# Mutating a minibinder against a peptidase

The target is a peptidase, or possibly one domain of it: MIKSFGHRALKRLYEQDDGSRLPQDMVPRIAAILAALDSAGSPQDLDRPSLRLHPLKGKRQGKWAVTVRANWRITFSMSDGNAFDVDFEDYH

Starting binder: MESEKFRRHLARFENYFRRLRYSRFLKRKGEKLGELEEYEEELERRRERVKENPSNADFLELIFAFLDFLEFLEENLGEEEEEEEEEEDQ

All structures and binding outcomes here are computed predictions, with no measurements behind them.

1. Q: Binder Leu67 rests against target Arg29 and Ala32, while binder Glu71 grazes target Ser50. How does the L67M/E71Y variant stack up against the starting design? A: Roughly level in predicted binding, so it is not kept. Met67 reaches target Ala32, Ile33 and Leu51, and Tyr71 meets target Arg29 and Ser50. Lost hydrogen bonds to the target's backbone may offset these gains.

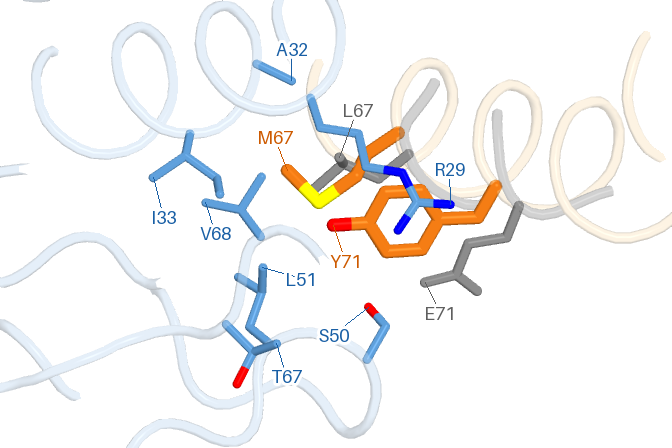
L67M/E71Y near target Arg29, Ile33, Ser50 and Leu51, with old side chains gray, new ones orange and target residues blue. Only one of the repeated predictions is pictured each time, with dashes for its possible hydrogen bonds; the text follows the consensus of the predictions, so the two can differ.

2. Q: Binder Leu60 touches target Ala36, Ser39 and Asp45. Leu67 and Leu70 together cover target Pro28, Arg29 and Ala32, and Glu74 pairs with that arginine. Suppose L60Y/L67I/L70I/E74Q is introduced: what happens to binding? A: It is predicted to weaken, and the variant is dropped. Tyr60 and Gln74 hydrogen-bond to the target's backbone, but positions 67, 70 and 74 all release target Arg29. A replacement salt bridge from binder Glu71 may not compensate.

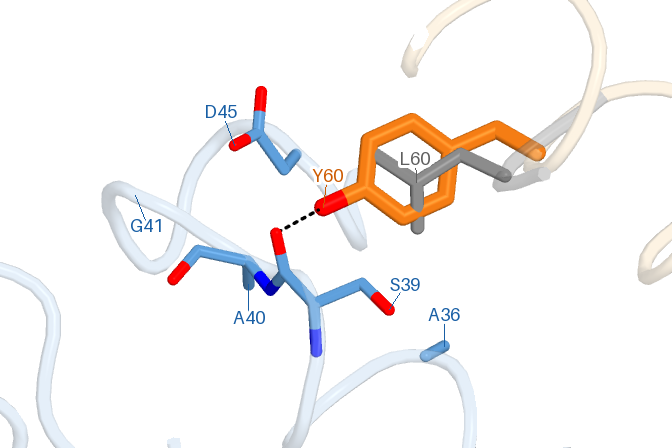
L60Y beside target Ala36, Ser39, Ala40 and Asp45.

3. Q: Binder His9 touches target Tyr14 and Ala35 and hydrogen-bonds to Asp38, while Leu60 lies against target Ala36, Ser39 and Asp45. Is H9V/L60V a neutral change? A: No, it is predicted to be detrimental and is discarded. The binder shifts, with Val9 on target Ala31 and Ala32 and Val60 just grazing Ser39. Valine cannot supply histidine's hydrogen bond and may be too short at 60.

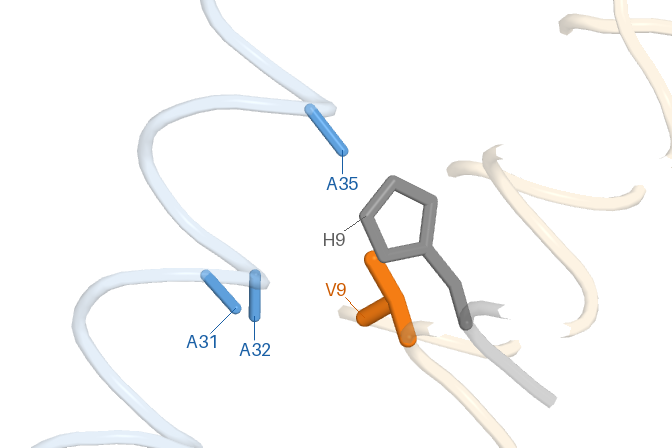
H9V near target Ala31, Ala32 and Ala35, with the old binder laid onto the new pose.

4. Q: Binder Phe59 contacts target Ala35, and Leu70 contacts target Pro28 and Arg29. Is F59L/L70F bad news for binding? A: Neither good nor bad, by prediction, so the starting design stays. Leu59 only brushes target Ser39, and Phe70 keeps just Pro28. New salt bridges, from binder Asp68 to target Arg48 and binder Glu71 to target Arg29, may balance the lost packing.

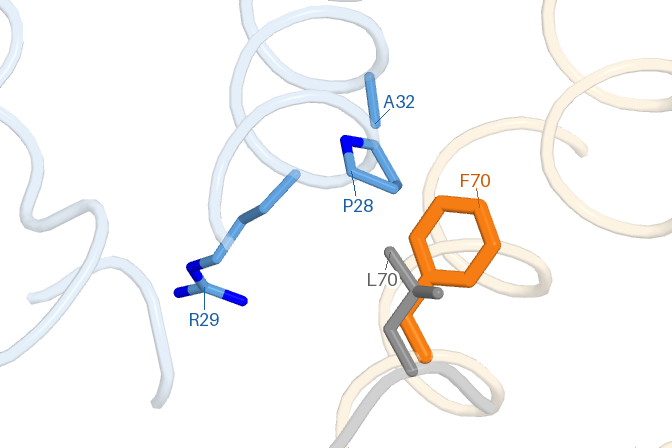
L70F beside target Pro28, Arg29 and Ala32.

5. Q: Binder Tyr16 covers target Val27, Pro28 and Ala31, and Glu71 skims target Ser50. How does Y16F/E71K compare with the best design so far? A: Predicted binding is about level, and neither mutation is retained. Phe16 covers the same patch, suggesting that the hydroxyl is dispensable, while Lys71 hardly engages the target.

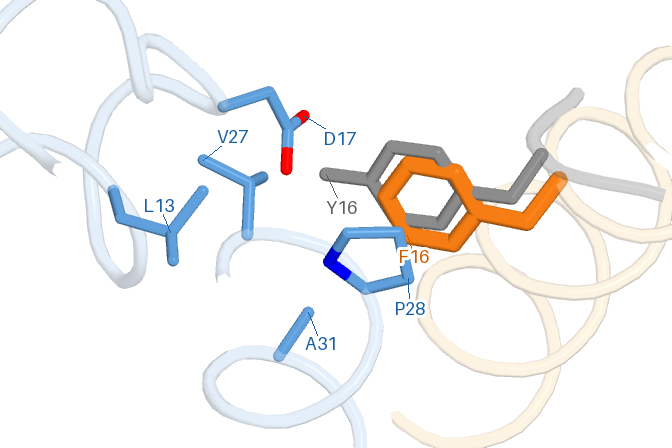
Y16F beside target Val27, Pro28 and Ala31.

6. Q: Binder Ile63 sits on target Ala32, Ala35 and Ala36, Phe64 on target Arg48, and Phe66 on target Pro28 and Ala32. What happens to binding with I63L/F64D/F66L? A: It is expected to weaken, so the variant is set aside. Leu63 keeps the alanines and Asp64 still touches Arg48, but Leu66 scarcely reaches Ala32. Losing the broad aromatic surfaces may be the cost, though no mutation is tested alone.

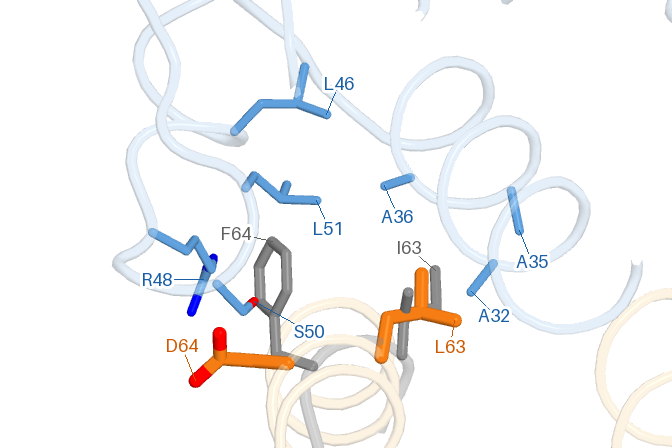
I63L/F64D near target Ala32, Ala35, Ala36 and Arg48.

7. Q: Binder Lys5 touches target Asp38 and hydrogen-bonds to its backbone, while Phe66 lies on target Pro28 and Ala32. Is K5M/F66L neutral for binding? A: Yes, it is predicted to be neutral, and it is not adopted. Met5 touches Asp38 without the hydrogen bond, and Leu66 has no lasting target contact. The ring at 66 therefore seems dispensable, pointing toward position 63 or 64 in variant 6.

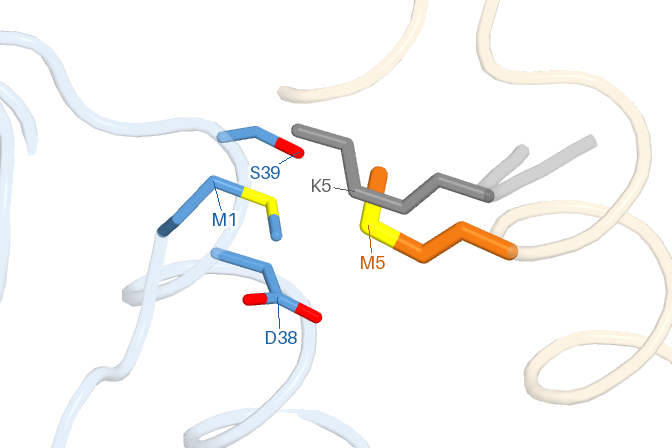
K5M beside target Met1, Asp38 and Ser39.

8. Q: Binder Leu60 meets target Ala36, Ser39 and Asp45. Phe64 and, faintly, Glu61 meet target Arg48, and Phe66 meets target Pro28 and Ala32. Is L60Q/E61D/F64K/F66P bad news? A: Yes, predicted binding is far worse, and the variant is dropped. The binder cannot be placed reliably, so its contacts are unknown. Proline may disrupt the fourth helix, while glutamine and lysine remove nonpolar surface.

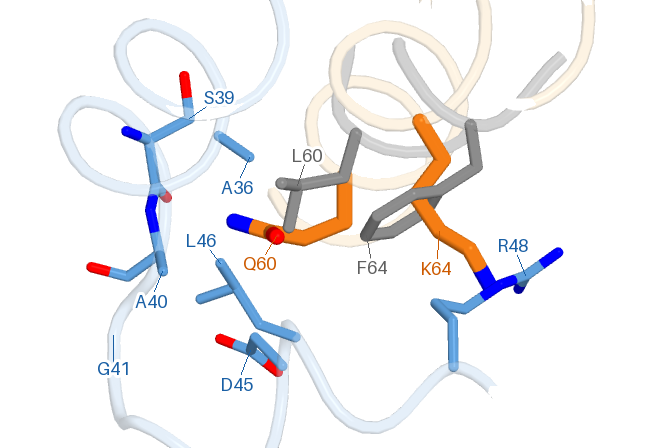
L60Q/F64K laid onto the earlier design's pose, near target Ala36, Ser39, Asp45 and Arg48.

9. Q: Binder His9 contacts target Tyr14, Ala35 and Asp38. Phe13 and Ile63 share target Ala32 and Ala35, with Ile63 also reaching Ala36. How does H9F/F13L/I63V stack up against the best design so far? A: Roughly level, as modelled, so the starting design remains. Leu13 loses contact, but Phe9 and Val63 cover those alanines between them, which may preserve enough packing.

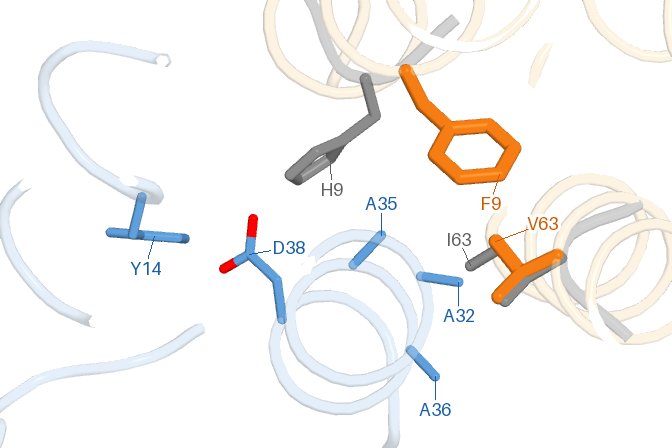
H9F/I63V near target Tyr14, Ala32, Ala35, Ala36 and Asp38.

10. Q: Binder Lys5 hydrogen-bonds to the backbone of target Asp38, and Phe13 rests on target Ala32 and Ala35. Suppose K5R/F13L is introduced: how does binding respond? A: It is predicted to improve, and both mutations are carried forward. Arg5 forms a salt bridge with target Asp38 and touches Met1, while Leu13 sits on target Ala31 and Ala32. Charge pairing and leucine's fit against small side chains could both contribute.

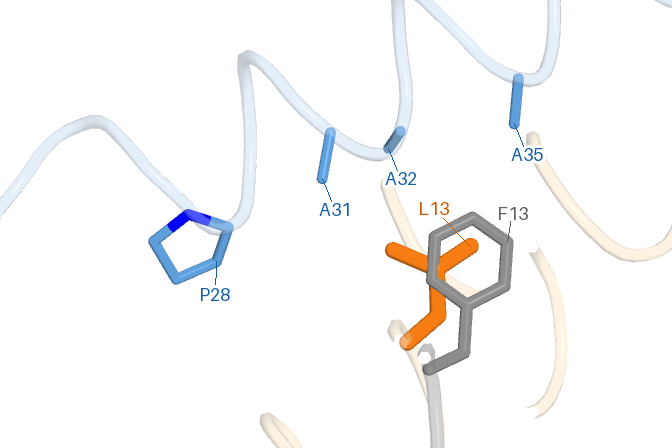
F13L beside target Ala31, Ala32 and Ala35.

11. Q: Binder Tyr16 covers target Val27, Pro28 and Ala31, and Asn56 grazes target Ser39. Binder Arg47 and Glu82 have no stable target contact. Is Y16D/R47F/N56K/E82L a neutral change? A: No, it is predicted to be beneficial, and all four are kept. Asp16 touches only Pro28, Lys56 still grazes Ser39, and Phe47 and Leu82 remain unengaged. Binder Arg5 trades target Asp38 and Met1 for Tyr14, and binder Arg8 hydrogen-bonds to the backbone of target Glu15. These contacts do not clearly explain the gain.

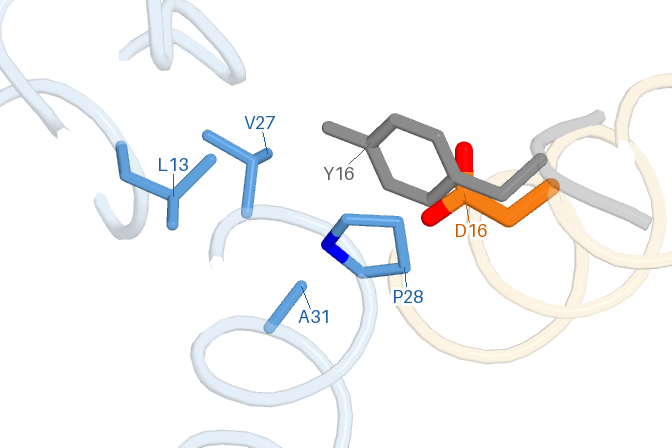
Y16D beside target Val27, Pro28 and Ala31.

12. Q: Binder Asp16 touches target Pro28, Leu67 touches target Arg29 and Ala32, and loop residue Glu79 has no regular target partner. Is D16R/L67I/E79A bad news for binding? A: No, the prediction is good news, and this becomes the best design so far. Arg16 forms a salt bridge with target Asp17 and lies along Pro28 and Ala31. Ile67 keeps target Ala32, Ala79 meets target Asp25, and binder Arg5 regains its bridge to Asp38. Together, the mutations may better suit these acidic target residues.

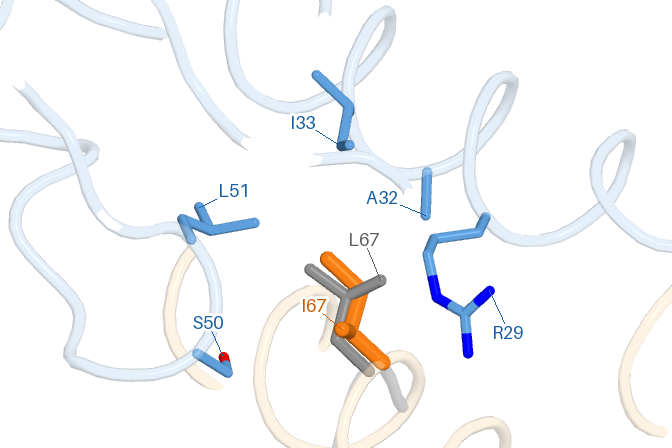
L67I near target Arg29, Ala32, Ile33 and Leu51.

13. Q: Binder Glu42, in the third helix, and Phe69, in the fourth, make no consistent target contact. Where does E42R/F69T stand against the best design so far? A: Behind it in predicted binding, so it is discarded. Neither new residue engages the target, yet binder Arg16 loses target Pro28 and binder Glu85 loses target Gln24. The cause may be indirect, perhaps altered packing within the binder.

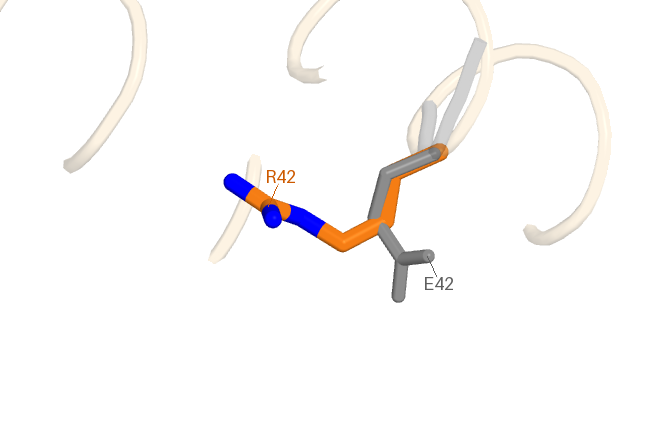
E42R, with no target residue close enough to be drawn.

14. Q: Binder Arg12 hydrogen-bonds to target Tyr14's backbone and touches Asp17, and Phe64 covers target Arg48 and Leu51. In the binder's tail, Leu82 now meets target Asp25, and Glu84 meets target Val27 and Pro28. What happens with R12G/F64I/L82M/E84K? A: Binding is expected to weaken, and the variant is dropped. Ile64 keeps its partners, but the other three disengage, and salt bridges to target Asp45 and Arg29 disappear. These losses may explain the decline, and glycine may also loosen the first helix.

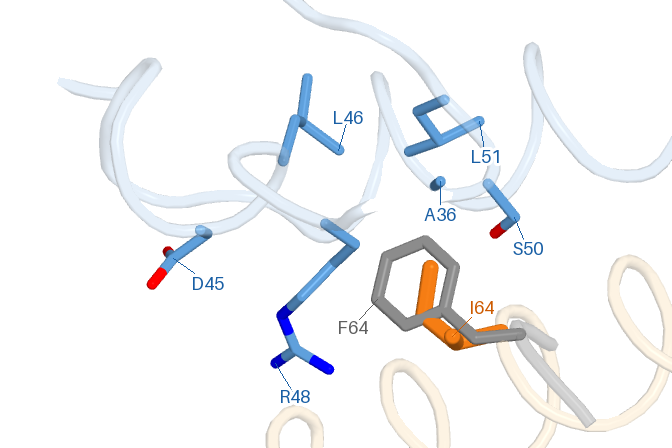
F64I near target Asp45, Arg48 and Leu51.

15. Q: Binder Phe59 brushes target Ala35 and Ser39, and Glu71 brushes target Arg29 and Ser50. Phe64 covers target Arg48 and Leu51, and Ala79 meets target Asp25. Is F59M/F64A/E71G/A79Y neutral? A: No, it is computed to be detrimental and is not kept. Tyr79 adds target Arg69, but Ala64 loses Leu51, Met59 only skims Ser39, and Gly71 disengages. Less packing at 64, a more flexible helix and the loss of binder Glu61's bridge to target Arg48 could all contribute.

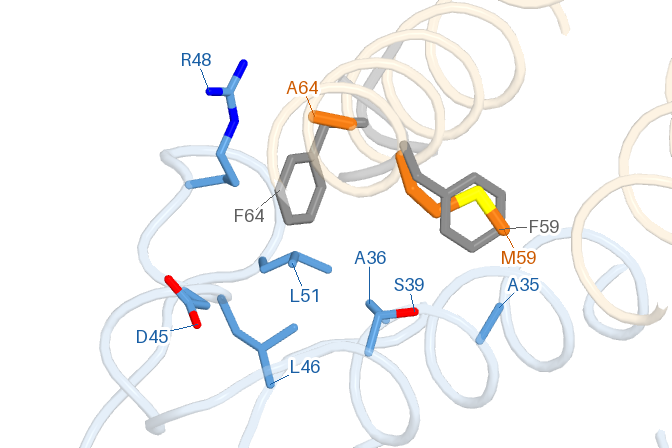
F59M/F64A near target Ala35, Ser39, Arg48 and Leu51.

16. Q: Binder Arg5 touches target Met1 and pairs with Asp38, while Leu82 rests on target Asp25. Is R5E/L82W bad news for binding? A: Yes, according to the prediction, and neither mutation is kept. Glu5 scarcely reaches Met1, Trp82 has no stable partner, and salt bridges to target Asp45 and Arg29 are lost. Repulsion between Glu5 and target Asp38 is plausible, though not isolated here.

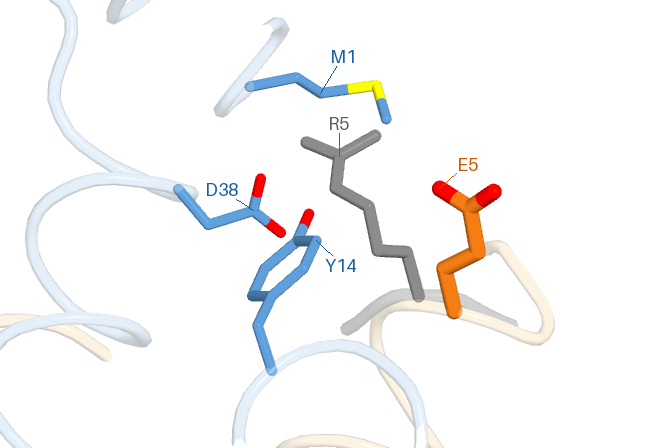
R5E near target Met1, Tyr14 and Asp38.

The overall best is variant 12, which carries K5R/F13L/Y16R/R47F/N56K/L67I/E79A/E82L and is predicted to bind far better than the start, with a confidently modelled interface: MESERFRRHLARLENRFRRLRYSRFLKRKGEKLGELEEYEEELERRFERVKENPSKADFLELIFAFIDFLEFLEENLGAEELEEEEEEDQ

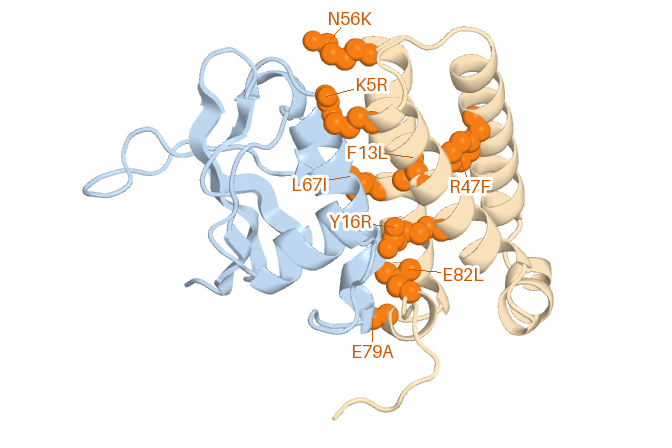
The whole final complex, with the target pale blue, the binder pale orange and side chains that differ from the start as orange spheres.

The predictions favor a nonpolar helix face against target Pro28, Ala32, Ala35, Ala36 and Leu51, supplied by binder Leu60, Ile63, Phe64, Phe66, Ile67 and Leu70. Every variant replacing Leu60 or Phe64 fares worse, although always with other mutations present. Positions 63, 66, 67 and 70 accept other nonpolar side chains in some combinations.

Around that face, the predictions favor complementary charges. Binder Arg5, Arg16 and Lys56 pair with target Asp38, Asp17 and Asp45 respectively, while binder Glu61 pairs with target Arg48, and binder Glu74 with target Arg29 and Arg69. Binder His9 and Arg12 add hydrogen bonds to target Asp38 and Tyr14, and the tail lies along target Gln24 to Pro28.

The combined mutations suggest avoiding proline or glycine in the contacting helices, an acidic residue facing target Asp38, and small or charged replacements for binder Phe64. Even residues that make no target contact deserve care, since changing them can weaken predicted binding.